Antibody variants against a Paenibacillus DUF1292 protein

The target is a DUF1292 domain-containing protein from Paenibacillus.

Target sequence: MSPQRGTKLKEKYGKFIELTSGDGSETAYRIMSEFQLGEHYYAALQSEAMREEGEVEMLRLVVGGEELQLENIESDEEWETAAEAYDTLCFDEHDS

Starting Fv, numbered sequentially along each chain: VH: QVQLQESGPGLVKPSETLSLTCTVSGFSVSHHFWHWVRQAPGKGLEWLGVINSDGNTKYNTPFTSRLTISVDTSKNQFSLKLSSVTAADTAVYYCARKRRRALYHWGQGTLVTVSS VL: EIVLTQSPDFQSVTPKEKVTITCRASQSIGKYLHWYQQKPDQSPKLLIKHATTLQSGIPSRFSGSGSGTDFTLTINSLEAEDAATYYCQQYLDYPWTFGQGTKLEIK

Predicted complex (target, then binder):
């Protein structure tokens, strides 16, 4: 099952999306990738702090009505599957 | 949970092709990133290459003309072929699976000796 | 290609002492570096991911630090079982590369 690049988040938000933590603080995340994989749509997001650590966060997009929502991937297996799809897109891009 | 096992001839003649397979248990070889790494006797680890779920490969620079990594989904295996071998290709060969951007799962390694 | 140079090549160490192994990259690699441990006749084992993240099951006496071009693996109180060869590995860019290794022996 191969990931399919999408633009749902980029079309609505541009290059960055702000997410609110439980304490009410907001952090800007760069949209590193977004893609459909099977029945789910995923996004790879990176804050400035995560960039320094070389990490990305994988989230699942839930579409309800007009609002786009991102939710945590609680299953380790699903998270790994999404992260490997992201890595595949990066690997196949520009033969690098 | 994931188990990797290298297999193939332990002795290969110079100028011939070294051919190894890695048999995968616990996961489908059609997913993930599958790596080959080798280690000459008494020497360090040398990364050889990788194949991903799309069948795309990347090889270490010295090996781009001699190395082929491929997948056989019917046997749940991935393979290494290294052509035109010399004594310098004598090494323990490991297969490995990437997880969370690191090589977490390794086979036990198999020694291949290149000798007349 | 990104070259990793480890120091020292080998070290003979007394138990309970602190050991420091360094890895220097030929260009900045951020924190895109792992440390592996390899005991004699065994496969490599992941110790530290992404410069600083200690892997599950690895004793807390191991730690990693650094970013950019200079990285350090530290064993704060050496145990006999830590006699092994240690490799750094960068995963910023393909081809992936390993350092030449640092062999630790017990005095």
């Amino acid at each position: 099952m191969s990931p399919q690049r999408g633009t749902k988040l980029k079309e609505k938000y541009g290059k960055f999306i702000e997410l609110t933590s439980g304490d009410g603080s907001e952090t800007a995340y760069r949209i590193m990738s977004e893609f459909q994989l099977g029945e789910h749509y995923y996004a790879a997001l990176q804050s400035e702090a995560m960039r320094e650590e070389g990490e990305v966060e994988m989230l699942r997009l839930v579409v309800g009505g007009e609002e786009l929502q991102l939710e945590n991937i609680e299953s380790d297996e699903e998270w790994e599957t999404a992260a490997e799809a992201y890595d595949t897109l990066c690997f196949d891009e520009h033969d690098s | 949970q994931v188990q990797l096992q290298e297999s193939g001839p332990g002795l290969v003649k110079p100028s011939e092709t070294l051919s190894l397979t890695c048999t995968v248990s616990g996961f489908s070889v059609s997913h993930h990133f599958w790596h080959w790494v080798r280690q000459a006797p008494g020497k360090g680890l040398e990364w050889l290459g990788v194949i991903n779920s799309d069948g795309n490969t990347k090889y270490n620079t010295p090996f781009t003309s001699r190395l082929t990594i491929s997948v056989d989904t019917s046997k749940n295996q991935f393979s290494l072929k290294l052509s035109s071998v010399t004594a310098a290709d004598t090494a323990v060969y490991y297969c490995a699976r990437k997880r969370r951007r690191a090589l977490y799962h390794w086979g036990q390694g198999t020694l291949v000796t290149v000798s007349s | 290609e990104i070259v990793l140079t480890q120091s020292p090549d080998f070290q003979s160490v007394t138990p309970k002492e602190k050991v420091t192994i360094t890895c220097r990259a030929s260009q900045s690699i951020g924190k895109y570096l792992h440390w592996y441990q390899q005991k004699p006749d065994q496969s490599p084992k992941l110790l530290i991911k992404h410069a600083t993240t200690l892997q599950s099951g690895i004793p807390s006496r191991f730690s990693g630090s650094g970013s950019g071009t200079d990285f350090t693996l530290t064993i704060n109180s050496l145990e006999a079982e830590d006699a092994a060869t240690y490799y750094c590995q960068q995963y910023l860019d393909y081809p992936w590369t390993f350092g030449q290794g640092t062999k630790l022996e017990i005095k």

All structures and effects on binding described here are a prediction model's estimates, presumably sensible but never measured.

The first mutant changes VH twice, K to Y at position 58 and K to H at position 98, and is expected to reduce affinity greatly. In the starting design, K58 in CDR-H2 rests against target F91, and K98 in CDR-H3 forms a salt bridge with target D87. The mutant cannot be placed reliably on the target. Histidine, shorter and mostly neutral, may be a poor partner for aspartate, but this pair alone cannot assign the blame. The start remains the working design.

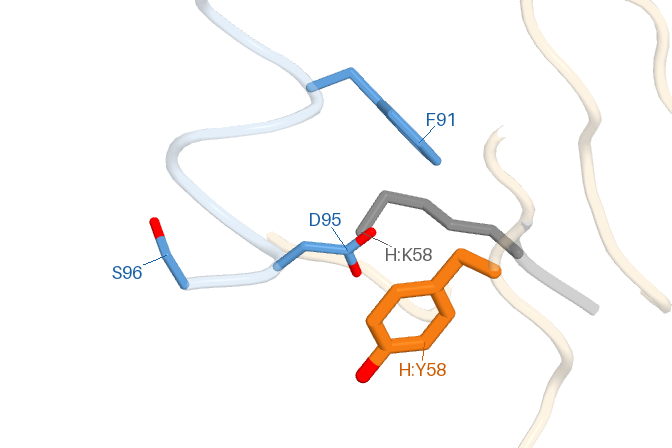
VH K to Y at position 58 near target F91, D95 and S96, with the old side chain gray, the new one orange and target residues blue. Dashes in these pictures mark polar contacts in a single prediction; a bond that most other predictions lack is treated as absent in the text.

In VL, H to N at position 50 is expected to leave affinity about the same. This CDR-L2 histidine lies against target E53 and G54 and hydrogen bonds to their backbone. Asparagine keeps the packing and hydrogen bond at E53, which appears to be enough. The change is not kept.

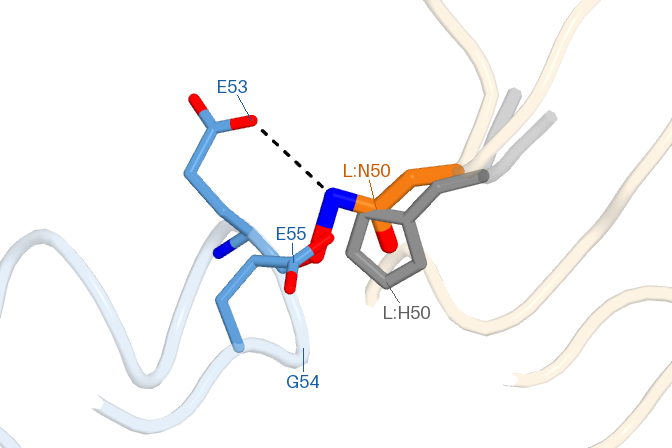
VL H to N at position 50, beside target E53, G54 and E55.

Changing N to E at position 52 of VH is expected to reduce affinity sharply. N52 sits in CDR-H2, touching target F91 and hydrogen bonding to target D92. With glutamate, no dependable binding mode emerges. A likely reason is that a neutral hydrogen bond donor gives way to a negative charge beside an aspartate.

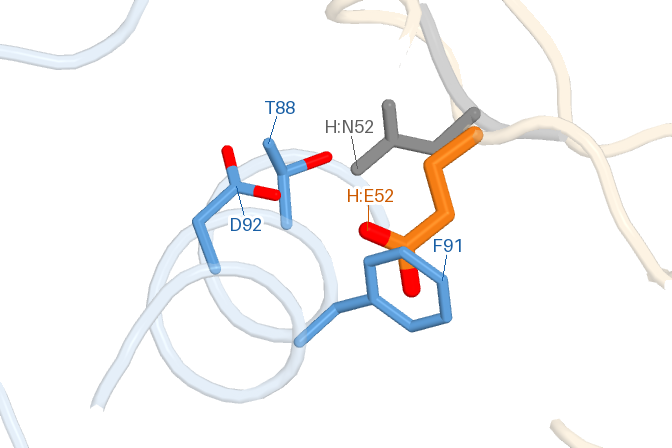
VH N to E at position 52, laid onto the earlier design's pose with target T88, F91 and D92.

A mutant combining N to P at position 52 and R to H at position 100, both in VH, is expected to reduce affinity. R100 in CDR-H3 forms salt bridges with target D76 and E80 and leans on W79 and E80. Histidine lacks its reach and steady charge, while proline cannot donate the hydrogen bond to target D92. The mutant's placement is uncertain, and either change could be responsible.

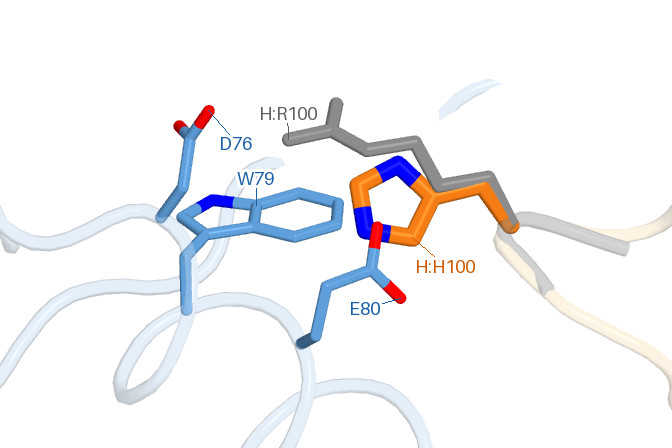
VH R to H at position 100, superimposed on the earlier design's pose with target D76, W79 and E80.

On its own, K to Y at position 58 of VH is expected to make little difference to affinity. Tyrosine still covers target F91 and also reaches H94, while VH R100 stops packing against target E80. The lysine's charge therefore seems dispensable, which points to the change at VH K98 as the main problem in the first mutant. The working design stays as it is.

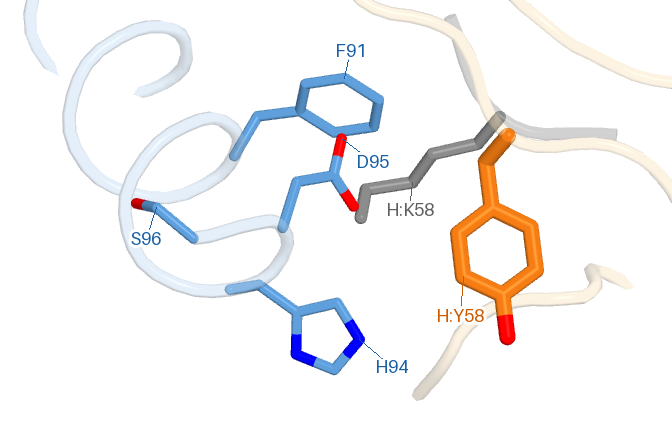
VH K to Y at position 58, with target F91, H94, D95 and S96.

The next mutant pairs N to Y at position 52 of VH with T to A at position 52 of VL, and its expected affinity is roughly unchanged. The antibody, however, docks differently. VH Y52 only grazes target E77 and E84, instead of meeting F91 and D92. In CDR-L2, the threonine brushes target E53, whereas alanine has no consistent contact. Given the shift, this does not show that tyrosine fits the original site. Neither change is carried forward.

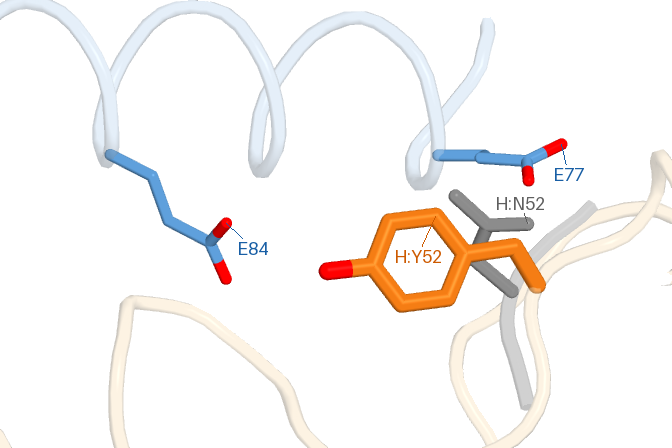
VH N to Y at position 52 near target E77 and E84, with the old binder laid onto the new pose.

For F to Q at position 33 of VH, a large reduction in affinity is expected. F33 in CDR-H1 lies across D87, T88 and F91 on a target helix, and the mutant has no well-defined position on the target. A flexible, polar glutamine probably cannot replace the broad nonpolar face of the ring.

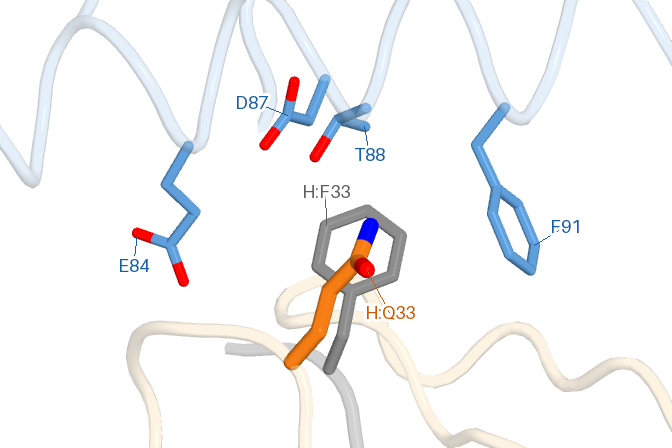
VH F to Q at position 33, facing target E84, D87, T88 and F91.

Also in CDR-H1, H to R at position 32 of VH is expected to reduce affinity. Histidine hydrogen bonds to target E84. Arginine could in principle pair with that glutamate, yet the modelled complex becomes uncertain. The contacts do not explain the loss, but it cautions against adding positive charge just anywhere on this acidic surface.

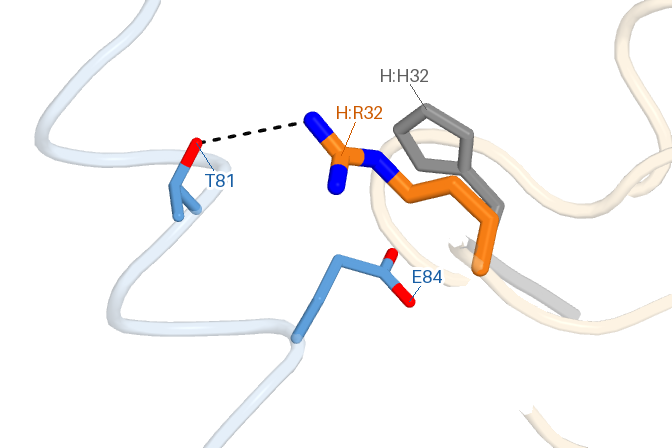
VH H to R at position 32, near target T81 and E84.

R to F at position 101 of VH is expected to reduce affinity severely. R101 in CDR-H3 forms a salt bridge with target D87, as VH K98 does. The mutant yields no trustworthy complex, plausibly because a nonpolar ring offers the aspartate neither a countercharge nor a hydrogen bond.

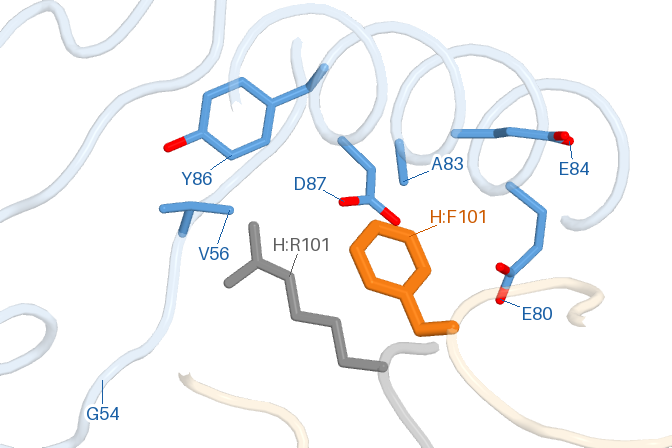
VH R to F at position 101, among target residues including G54, E84, Y86 and D87.

Together, N to K at position 52 of VH and Y to V at position 94 of VL are expected to reduce affinity. Both original residues touch target F91, the tyrosine doing so from CDR-L3, and the mutant's docking is unresolved. Lysine could complement target D92 but may be too long, and valine may be too short to reach F91. Their effects cannot be separated.

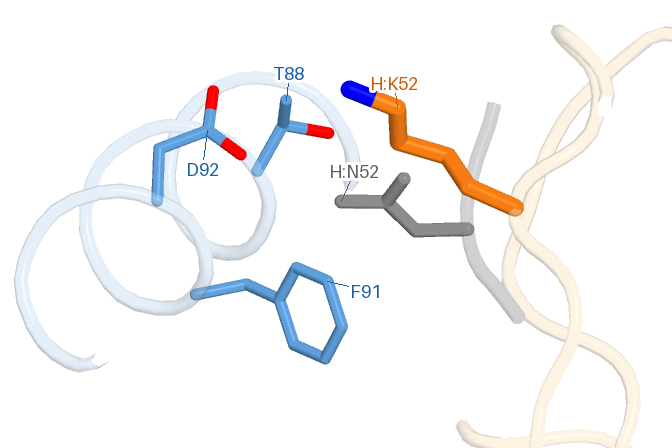
VH N to K at position 52, beside target T88, F91 and D92.

With F to T at position 33 and R to Y at position 101, both in VH, affinity is expected to fall. These changes remove the ring lying on target D87, T88 and F91 along with a charge paired with D87, and no reliable arrangement results. Why the pair fares less badly than the earlier single changes at these positions is unclear.

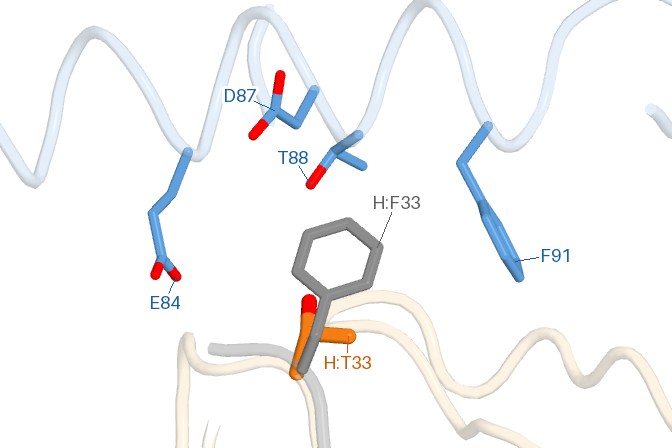
VH F to T at position 33, laid onto the earlier design's pose with target E84, D87, T88 and F91.

Another VH mutant, H to A at position 32 with R to L at position 101, is expected to reduce affinity greatly. Alanine cannot make the histidine's hydrogen bond to target E84, nor leucine the arginine's salt bridge to D87. The complex is again poorly defined. This fits a preference for polar partners at these acids, without isolating either change.

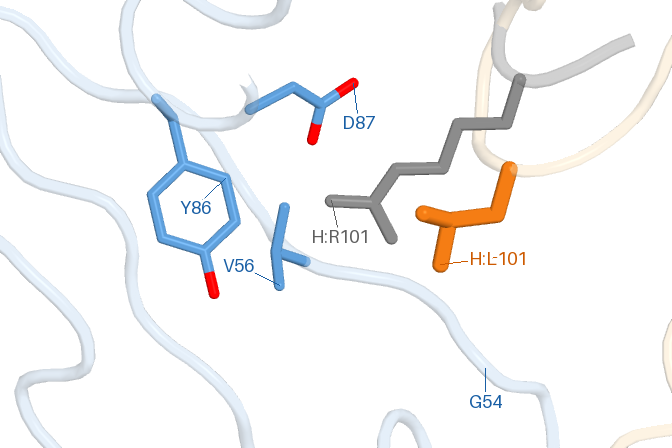
VH R to L at position 101, with target G54, V56, Y86 and D87.

Changing D to T at position 54 of VH is expected to enhance affinity. The CDR-H2 aspartate hydrogen bonds to target S2 but sits close to the negative charge of target D92. Threonine gives up S2 and hydrogen bonds to D92 instead, so the gain probably comes from turning a repulsion into a favorable contact. This mutant becomes the working design.

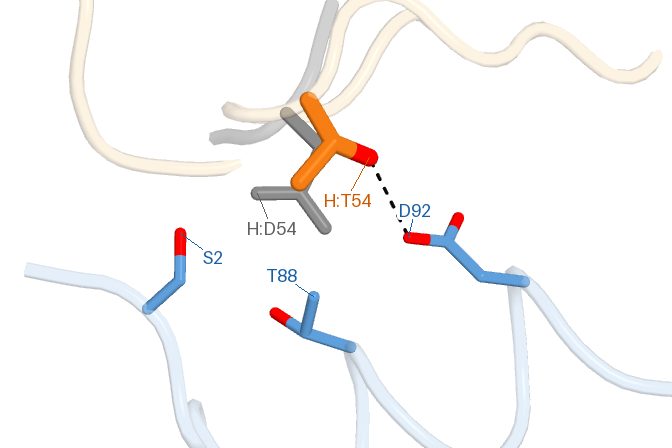
VH D to T at position 54, near target S2, T88 and D92.

On that background, F to D at position 33 of VH is expected to reduce affinity steeply. The packing against target D87, T88 and F91 disappears, aspartate finds no lasting contact, and VH R100 loses its salt bridge to target D76. As with glutamine, the missing ring is the likely cause, perhaps compounded here by repulsion from target D87. F33 stays.

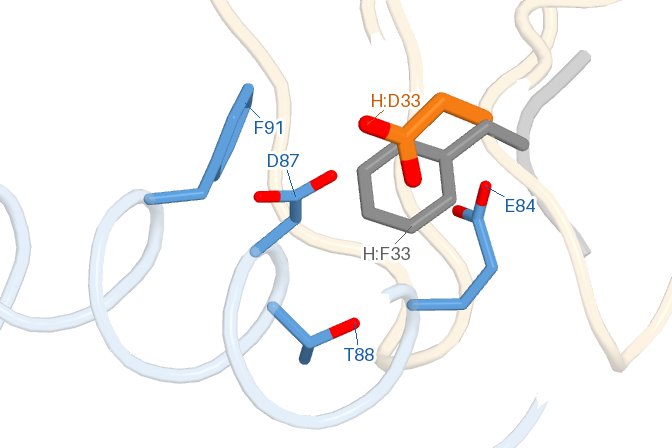
VH F to D at position 33, facing target E84, D87, T88 and F91.

In VL, Y to M at position 32 is expected to enhance affinity greatly. The CDR-L1 tyrosine touches target G54 and hydrogen bonds to its backbone, whereas methionine lies along E52, E53 and G54. Its slimmer, flexible side chain may let this stretch settle closer. VL K31 gains a backbone-to-backbone hydrogen bond with target E52, VH R101 bonds to the backbone of target G54, and VH R99 gains a salt bridge with target E80.

In exchange, VH R100 loses its salt bridge to target D76 and a backbone hydrogen bond with E80. VH H32 also loses its bond to target E84, so that bond appears not to be essential. M32 joins VH T54 in the working design.

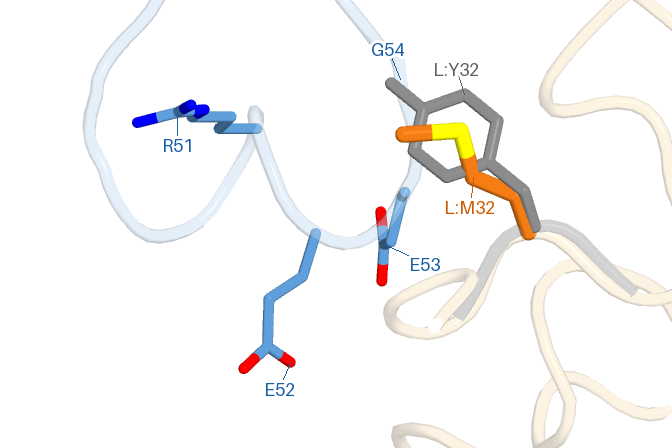
VL Y to M at position 32 near target R51, E52, E53 and G54, with the old binder laid onto the new pose.

A mutant with V to L at position 50 and S to P at position 53, both in CDR-H2 of VH, is expected to enhance affinity. Leucine meets target F91 as valine does, and proline, like serine, only skims target T88. The contacts shift elsewhere: VH T54 now packs against target T88, and VL Y94 against target D95. Meanwhile VH N56 stops packing against target D92, VH R100 loses its salt bridge to target E80, and VH R101 its bond to target G54. Leucine may fill space better and proline may stiffen the loop, but neither can be credited alone. Both are carried forward.

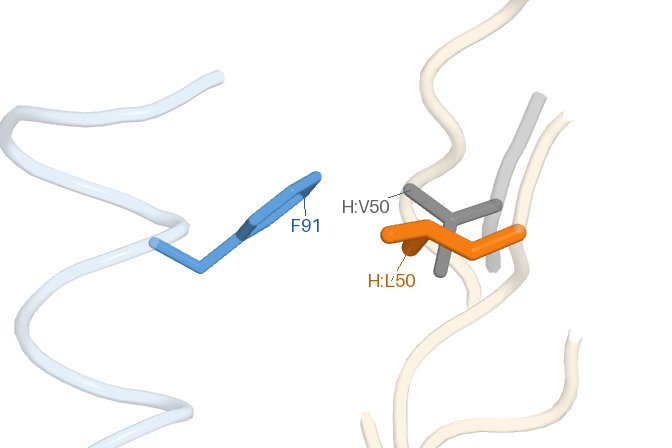
VH V to L at position 50, beside target F91.

F to V at position 33 of VH is expected to reduce affinity by a wide margin. The antibody adopts a different pose, with valine against target E53 rather than D87, T88 and F91. Being nonpolar is apparently not enough here, and the size and flatness of the ring probably matter. The working design keeps F33.

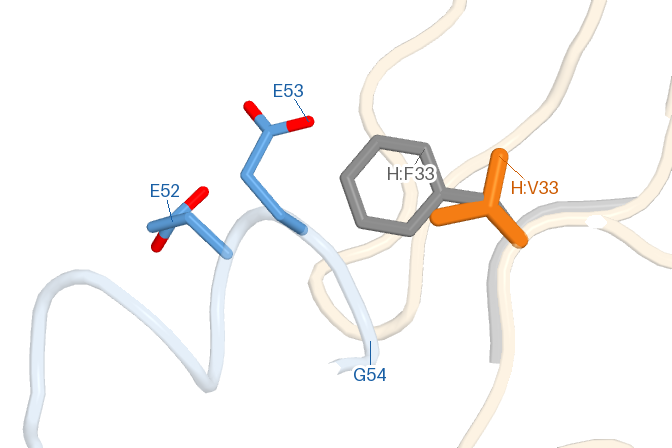
VH F to V at position 33 near target E52, E53 and G54, with the old binder superimposed on the new pose.

The best design overall carries VH L50, P53 and T54 with VL M32. It is expected to have much higher affinity than the start, and its interface is predicted with confidence.

Final sequence: VH: QVQLQESGPGLVKPSETLSLTCTVSGFSVSHHFWHWVRQAPGKGLEWLGLINPTGNTKYNTPFTSRLTISVDTSKNQFSLKLSSVTAADTAVYYCARKRRRALYHWGQGTLVTVSS VL: EIVLTQSPDFQSVTPKEKVTITCRASQSIGKMLHWYQQKPDQSPKLLIKHATTLQSGIPSRFSGSGSGTDFTLTINSLEAEDAATYYCQQYLDYPWTFGQGTKLEIK

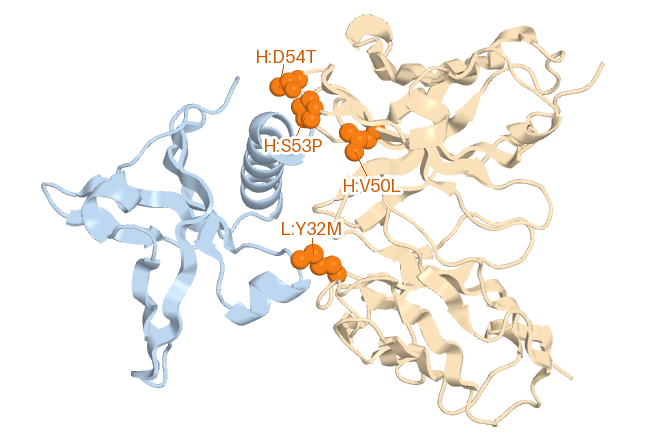
The whole final complex, with the target pale blue, the binder pale orange and side chains that differ from the start as orange spheres.

The predictions favor a binder that surrounds target F91 and meets the nearby acids with hydrogen bond donors or well-placed positive charges. At VH position 33 they favor phenylalanine over every replacement tried. VH L50 and VL Y94 add nonpolar packing against F91, and VH position 58 accepts lysine or tyrosine. Around target D92 they favor small, neutral donors, namely VH N52, T54 and N56.

In CDR-H3 they favor basic side chains. In the final model, VH R97 and R99 pair with target E80, VH K98 with target E84 and D87, and VH R100 with target E55. VH R101 is not among the main final contacts, but every mutant replacing it has lower predicted affinity. Along target E52 to E55, methionine is favored over tyrosine at VL position 32, supported by hydrogen bonds from VL K31, H50 and Y91.

The predictions argue against acidic residues at VH positions 33, 52 and 54, smaller side chains in place of VH F33, arginine at VH position 32, and removing positive charge from CDR-H3.